Q: The target is a Nudix hydrolase domain-containing protein from Lactobacillaceae.

Target sequence: MAEKETLIDAKVLYEGPIFDIETQAVQLASGQTAKRDIVRHVPAIAVLAFQDSDHIILERQWRATIGDFILEIPAGKLDQRDINDPIHAVRRELNEELRMHTDDIHQVMGFYETVGFSDAYMHLYTAHDLQPVPEDEQLPRDVGETMDLVTVSYDEMLAMFQRGELNDQKTITAFLYWAFIRGN

Starting minibinder: SLLHFSDDALERLGSKEDRDHLSALAELYEFAMNASPEDRERAIREMGERVKASGNPPAQFLFDQIAGRFS

Predicted structure:
């Protein structure tokens, strides 16, 4: 039977720009004490960005965490500019990363990315009817950060999934959603 | 459920049955990625029986892709 744990104590071990790390001492229902290492993370958005009904835009970028390149749907963290408005964050990231804009933005789902140790929460959106952002409306990008844009068809995405080439959780989740609605 | 569908997505999925299948299949995928080979194989087999019994074509299609990924 699942039981609640009682917080005894918490200590912040690291404070960073996108997350904090804390350790908690908790009391189990048994009366025993355990430790929980926790990442406190800002929420984020991700976008299944349709170039047309059969094609999406992916990003290929280097990820220090795995020491390799990985394919991902466009994504970004919410920050103060977004004023707790995830759709504002979606528009900002579409501009910054893709140089695209649209009013056809719809929330699909939210989920915890890895709830076993992190409270990072992902808001997944679709974006359709993408149009180029005029040059004078383009938002600045981070200096030195690079990514390749890759447009893929549904069948190409499915083939990558079958070959085990999609390994980013938000991207796999978005693909599963896309596959389900197309099979309907 | 691990997936918190919006009202818009709920409307697109049409029925509670469709939403439940997508949620269950996404949970299966995440479980399978982290499970032992024995636990993964059992979970996929059990979900396959549920999906087949449901007669839901989108669910069957998605299940086949997930099962194929781990075969």
């Amino acid at each position: 039977m699942a039981e609640k744990e009682t917080l005894i104590d918490a200590k912040v071990l690291y404070e960073g720009p996108i997350f904090d790390i804390e350790t908690q001492a908790v009391q189990l229902a048994s009366g025993q004490t355990a430790k929980r290492d926790i990442v406190r993370h800002v929420p984020a958005i991700a976008v299944l960005a349709f170039q047309d009904s059969d094609h999406i835009i992916l990003e290929r970028q280097w990820r220090a965490t795995i020491g390799d390149f990985i394919l991902e749907i466009p994504a970004g963290k919410l920050d103060q500019r977004d004023i707790n408005d995830p759709i504002h964050a979606v528009r900002r990231e579409l501009n910054e990363e893709l140089r695209m804009h649209t009013d056809d933005i719809h929330q699909v789902m939210g989920f915890y990315e890895t709830v076993g140790f992190s409270d990072a929460y992902m808001h997944l959106y679709t974006a359709h009817d993408l149009q180029p952002v005029p040059e004078d409306e383009q938002l600045p990008r981070d200096v030195g950060e690079t990514m390749d844009l890759v447009t893929v068809s549904y069948d190409e995405m499915l083939a990558m999934f079958q070959r085990g080439e999609l390994n980013d959780q938000k991207t796999i989740t978005a693909f599963l959603y896309w596959a389900f609605i197309r099979g309907n | 459920s691990l997936l918190h569908f919006s009202d818009d997505a709920l409307e697109r999925l049409g029925s509670k049955e469709d939403r439940d299948h997508l949620s269950a299949l996404a949970e299966l995928y995440e479980f399978a990625m982290n499970a032992s080979p024995e636990d993964r194989e059992r979970a996929i087999r059990e979900m396959g029986e549920r999906v087949k019994a449901s007669g839901n074509p989108p669910a069957q299609f998605l299940f086949d892709q997930i099962a194929g990924r781990f075969s």

All structures, and every verdict on whether an edit strengthens, weakens or maintains binding, are computed rather than measured.

What does the binder edit L22F do?

A: L22, in binder helix 2, rests against target Y177 and F180. The edit is predicted to boost binding, and this variant becomes the parent for further edits. F22 keeps both partners and also reaches target M109 and L176, so the larger ring probably fills this hydrophobic patch better. Elsewhere, binder H4 loses contact with target G110, and binder Q65 loses a hydrogen bond to target Q162.

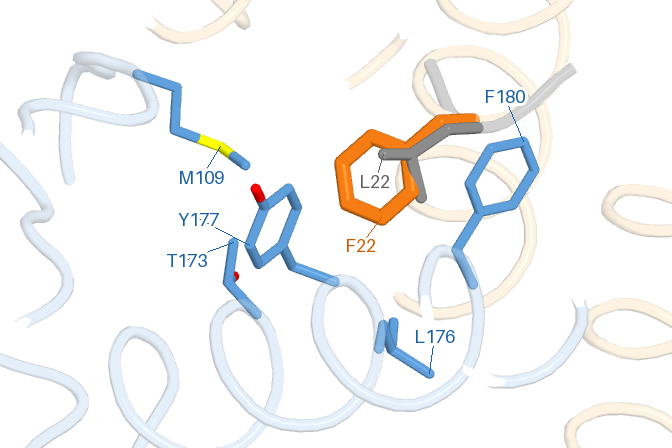
L22F, with the old side chain gray, the new one orange, and target M109, T173, L176, Y177 and F180 blue. These views use one predicted model apiece and draw its polar contacts as dashes; some don't hold up in repeat predictions, and the text doesn't count them.

Q: What about F61H?

A: F61, in binder helix 4, lies against target A179 and G183. Histidine is computed to be strongly favorable and is carried forward. H61 retains only the G183 contact, so added packing does not explain the gain. A smaller, more polar ring may suit the end of this target helix.

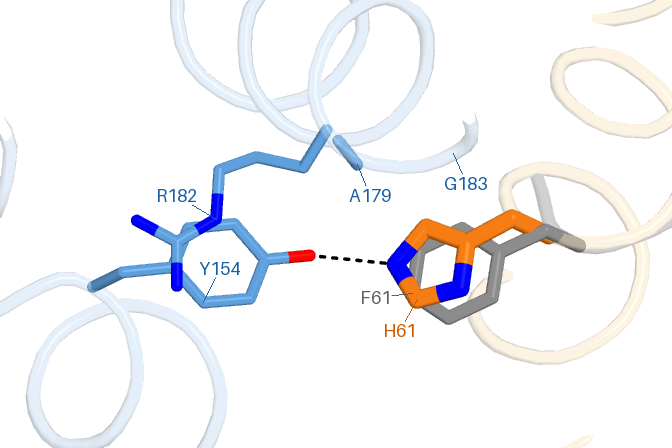
F61H beside target Y154, A179, R182 and G183.

Q: How does A9I/H61L/Q65W fare?

A: Binder A9 touches target V108 and M109, while H61 meets target G183. Binder Q65 contacts target L158 and hydrogen-bonds through its backbone to target Q162. The combination is predicted to diminish binding sharply, so the parent stays. No reliable bound structure emerges. The bulkier residues at 9 and 65 may crowd the interface, and losing the histidine may also matter.

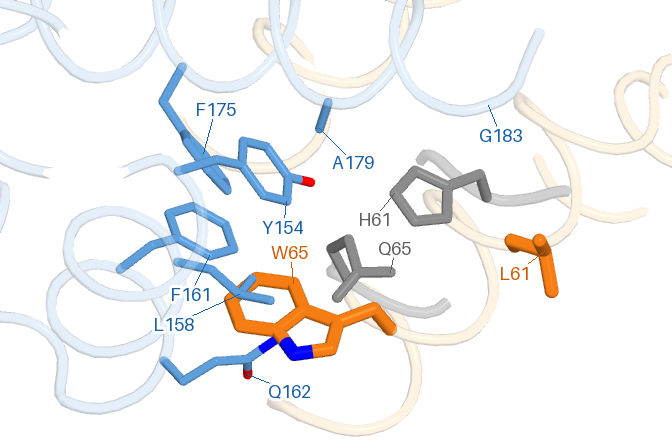
Q65W and H61L overlaid on the parent's pose, near target L158, Q162, A179 and G183.

Q: And P58L/G68A/R69Q?

A: All three sit in binder helix 4. P58 contacts target F180, G183 and N184, and G68 grazes target Q162. R69 lies along target F161, Q162 and G164, with hydrogen bonds to the first two. This variant is computed to be highly unfavorable and is dropped. Its placement is uncertain, and lost arginine contacts cannot be separated from the effects of the other edits.

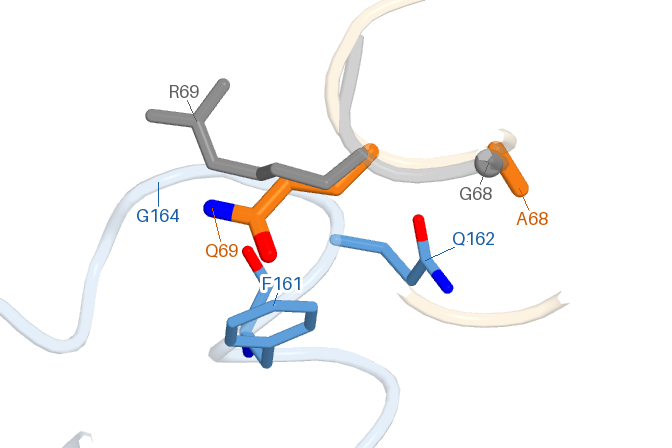
R69Q and G68A overlaid on the parent's pose, with target F161, Q162 and G164.

Q: What happens with I66Y?

A: I66, also in helix 4, only brushes target F161 and L176. Tyrosine is predicted to diminish binding greatly, so isoleucine stays. There is no dependable pose to inspect, but the position may lack room for a large ring with a polar tip.

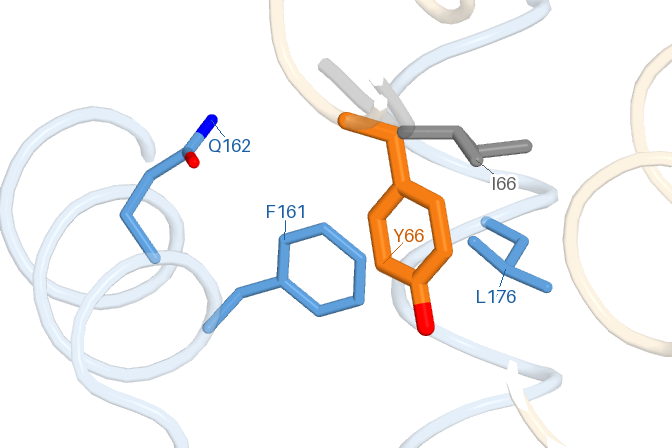
I66Y overlaid on the parent's pose, near target F161, Q162 and L176.

Q: How about A9V/R12I/G68I?

A: In binder helix 1, A9 sits against target V108 and M109, and R12 contacts target H106 and hydrogen-bonds to target T126. Binder G68 skims target Q162. The set is computed to be very unfavorable and is discarded, with no clear binding mode. All three new residues branch at the beta carbon, which could strain the helices or crowd their neighbors.

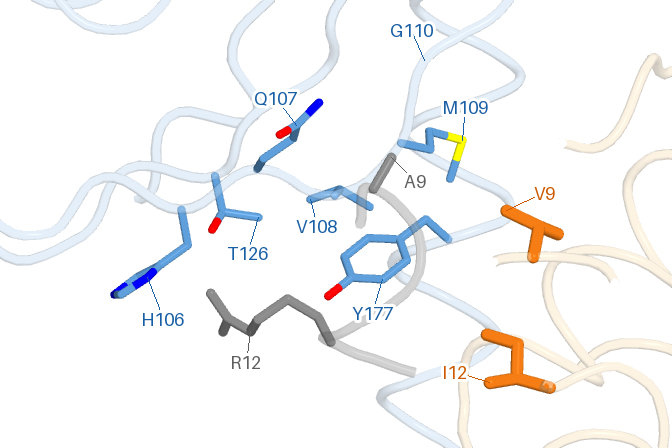
R12I and A9V overlaid on the parent's pose, with target H106, V108, M109 and T126.

Q: What does L3Y do?

A: L3, in the binder's opening loop, leans on target F111. The edit is predicted to diminish binding substantially and is not kept. Y3 finds no lasting partner, and the binder shifts: its F5, R12 and L13 lose contact with target M109, H106 and Y177, respectively. Leucine probably helps seat this loop in a way the larger, more polar tyrosine cannot.

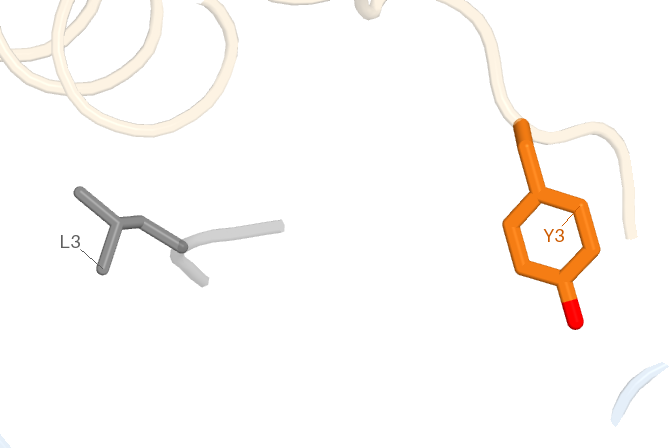
L3Y, with the parent overlaid on the variant's pose.

Q: And R69Y?

A: Binder R69 hydrogen-bonds to the backbone of target F161 and also contacts target Q162 and G164. Tyrosine is computed to be strongly unfavorable, leaving the parent unchanged. The complex cannot be modelled with confidence. A rigid ring may be unable to reproduce arginine's flexible reach toward the target backbone.

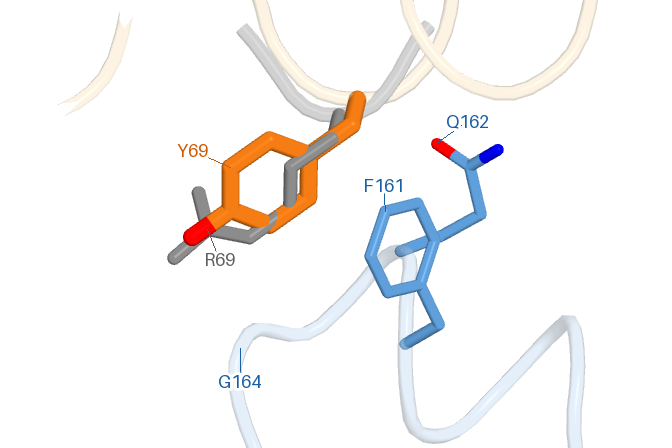
R69Y beside target F161, Q162 and G164.

Q: What comes of A26G?

A: A26, in binder helix 2, has only glancing contact with target L176. Removing its methyl group is predicted to diminish binding severely, so alanine is retained. No trustworthy pose results. So light a contact hardly explains the loss, but glycine may destabilize the helix that carries binder F22.

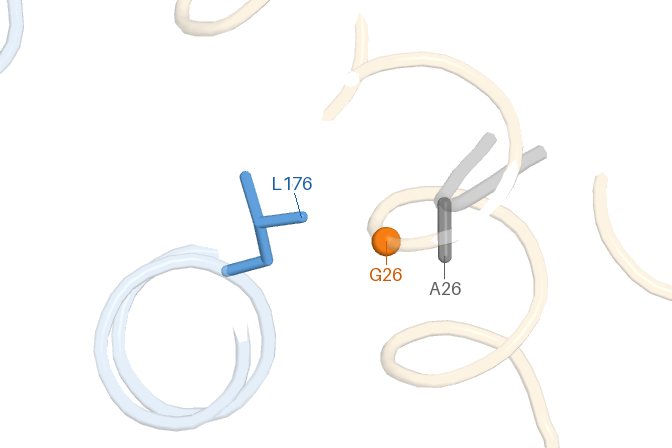
A26G overlaid on the parent's pose, next to target L176.

Q: How does H4M/R12S/Q65L compare with the parent?

A: Binder H4 touches target Y112, R12 engages target H106 and T126, and Q65 meets target L158 and Q162. Predicted binding is essentially unchanged, and the parent stays. M4 still touches Y112, S12 hydrogen-bonds to target Y177 instead, and L65 keeps L158 without the bond to Q162. Binder L10 gains target M109, while binder P58 loses target G183. These exchanges may roughly cancel.

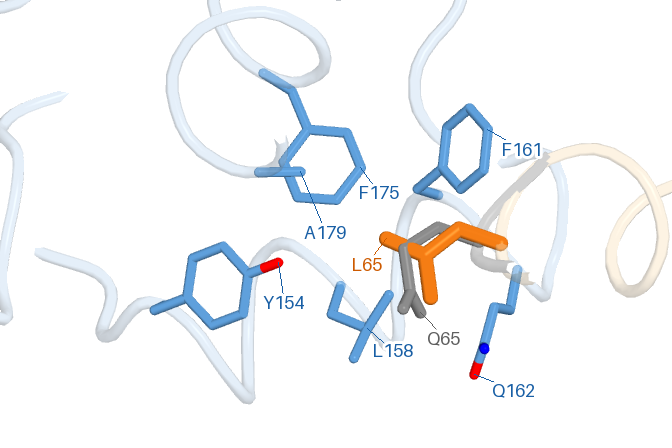
Q65L among target Y154, L158, F161 and Q162.

Q: What about N56I?

A: N56, in the loop before binder helix 4, lightly touches target F180. The edit is computed to be unfavorable and is set aside. I56 makes no persistent target contact, and binder H21 also comes away from F180. Asparagine may support a loop shape that isoleucine adopts less easily.

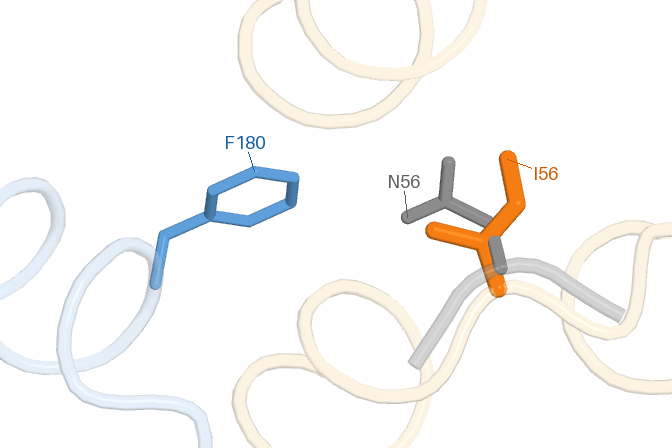
N56I near target F180.

Q: And P58T/L62M/G68H?

A: Binder P58 rests on target F180, G183 and N184, L62 sits against target L176 and F180, and G68 just reaches target Q162. Together the edits are predicted to diminish binding markedly, and none is kept. The bound arrangement is unresolved. Disturbed packing around F180 is plausible, though no single edit can be blamed.

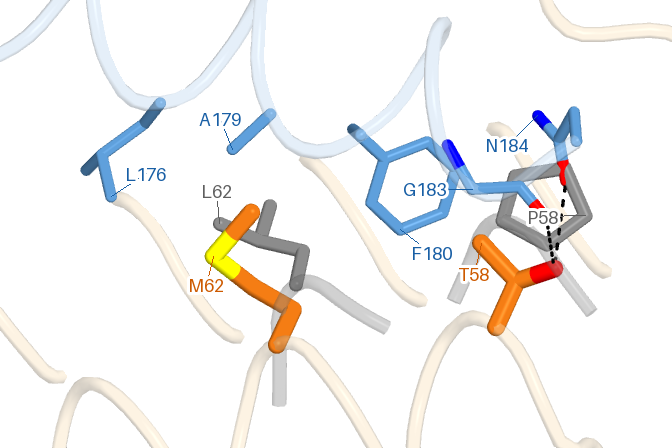
P58T and L62M with target L176, A179, F180, G183 and N184.

Q: What does L13P do?

A: L13, in binder helix 1, contacts target Y177 and F180. Proline is computed to be about neutral, so the parent stands. P13 has no stable target contact and binder R12 loses target H106, but binder H61 gains target Y154. That gain may compensate, or the leucine contacts may simply be dispensable.

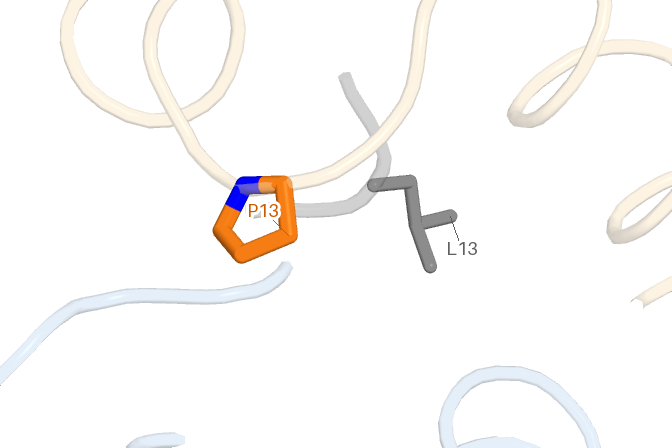
L13P, with the parent overlaid on the variant's pose.

Q: How does H61L behave alone?

A: Binder H61 lies against target G183. Leucine is computed to be highly unfavorable, so histidine remains. L61 only skims target A179 and G183, although binder S6 gains a hydrogen bond to the backbone of target V108. Since both leucine and phenylalanine trail histidine, this site seems to prefer a polar ring to a purely hydrophobic group. The edit may also have contributed to the result for A9I/H61L/Q65W.

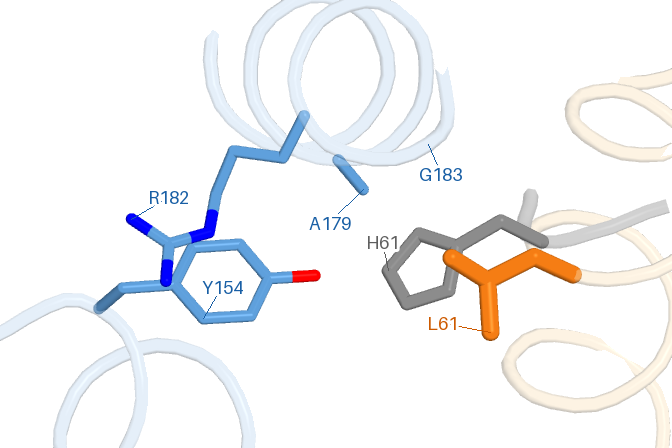
H61L beside target Y154, A179, R182 and G183.

Q: What happens with R12V/L13K/A59I?

A: Binder R12 engages target H106 and T126, L13 meets target Y177 and F180, and A59, in helix 4, grazes target F180. The variant is predicted to diminish binding greatly and is dropped. With no convincing pose, the cause is uncertain. A charge beside the target's aromatic rings or extra bulk at 59 could be responsible.

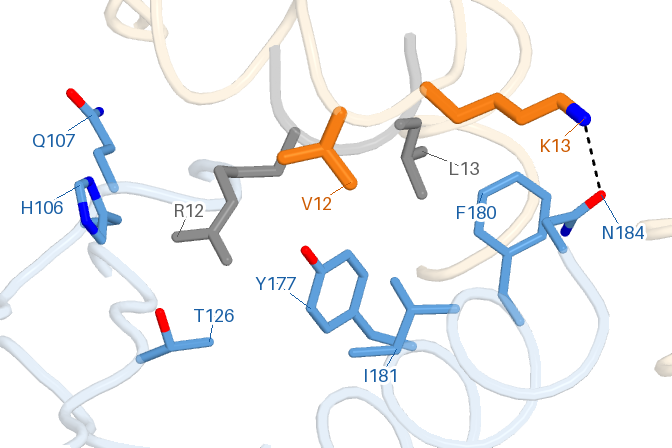
R12V and L13K near target H106, T126, Y177 and F180.

Q: And S1A/F5S/D18S?

A: In the binder's opening loop, S1 brushes target V115 and F5 rests on target M109. D18, in binder helix 2, contacts target F180. This set is computed to be very unfavorable and is not adopted. No well-defined complex emerges. Losing the F5 ring is a plausible cause, but that edit is not isolated.

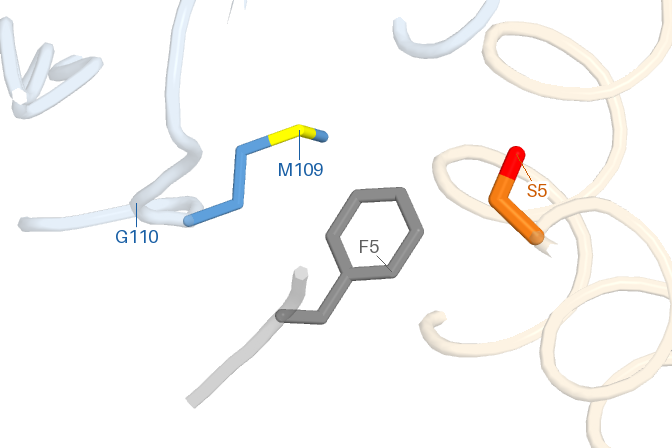
F5S overlaid on the parent's pose, with target M109 and G110.

Q: What about D8E/R12S/L13F?

A: In binder helix 1, D8 has no consistent target partner, R12 engages target H106 and T126, and L13 touches target Y177 and F180. The combination is predicted to boost binding and becomes the parent. E8 remains without a steady partner, S12 contacts target V108 and hydrogen-bonds to its backbone, and F13 keeps Y177 and F180. Binder H61 also gains target Y154. Aromatic packing and the new hydrogen bond may both help, but their shares are unknown, and R12S also appears in a neutral variant.

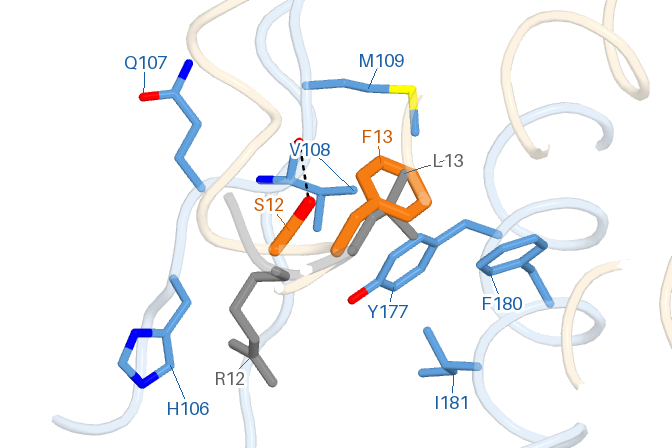
R12S and L13F with target H106, V108, Y177 and F180.

Q: Which design ranks best overall?

A: The one carrying D8E/R12S/L13F/L22F/F61H. Its interface is modelled with confidence, and its predicted binding is far better than that of the starting design.

Its sequence: SLLHFSDEALESFGSKEDRDHFSALAELYEFAMNASPEDRERAIREMGERVKASGNPPAQHLFDQIAGRFS

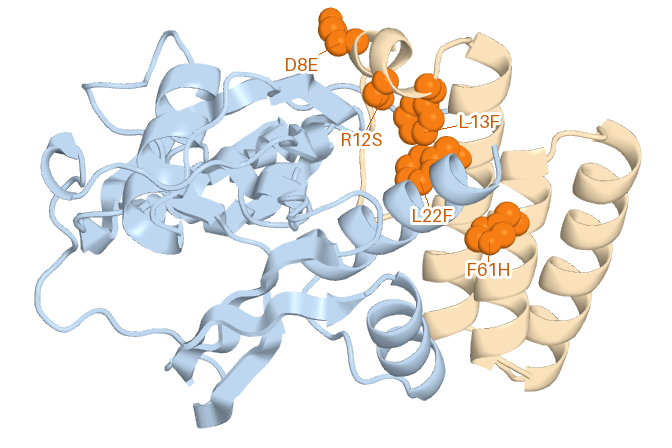
The whole final complex, with the target pale blue, the binder pale orange and the side chains that differ from the start as orange spheres.

Q: What does this target want from a binder?

A: The predictions favor hydrophobic cover over target M109, L176, Y177 and F180. Binder F22 spans that patch, with F5, A9, F13 and L62 around it, and binder D18, H21 and P58 also flank F180. Binder Y29 extends the cover to target F161 and I172, while binder L3 meets target F111.

Around this core they favor polar side chains on the binder: histidine at 61, arginine at 69 and, with less certainty, serine at 12. In the final model, these hydrogen-bond to the target backbone at A179, F161 and V108, respectively.

They disfavor tyrosine at binder positions 3, 66 and 69, leucine or phenylalanine at 61, glycine at 26 and isoleucine at 56. Even residues that scarcely reach the target can be costly to replace in these models, possibly because they maintain the binder's shape.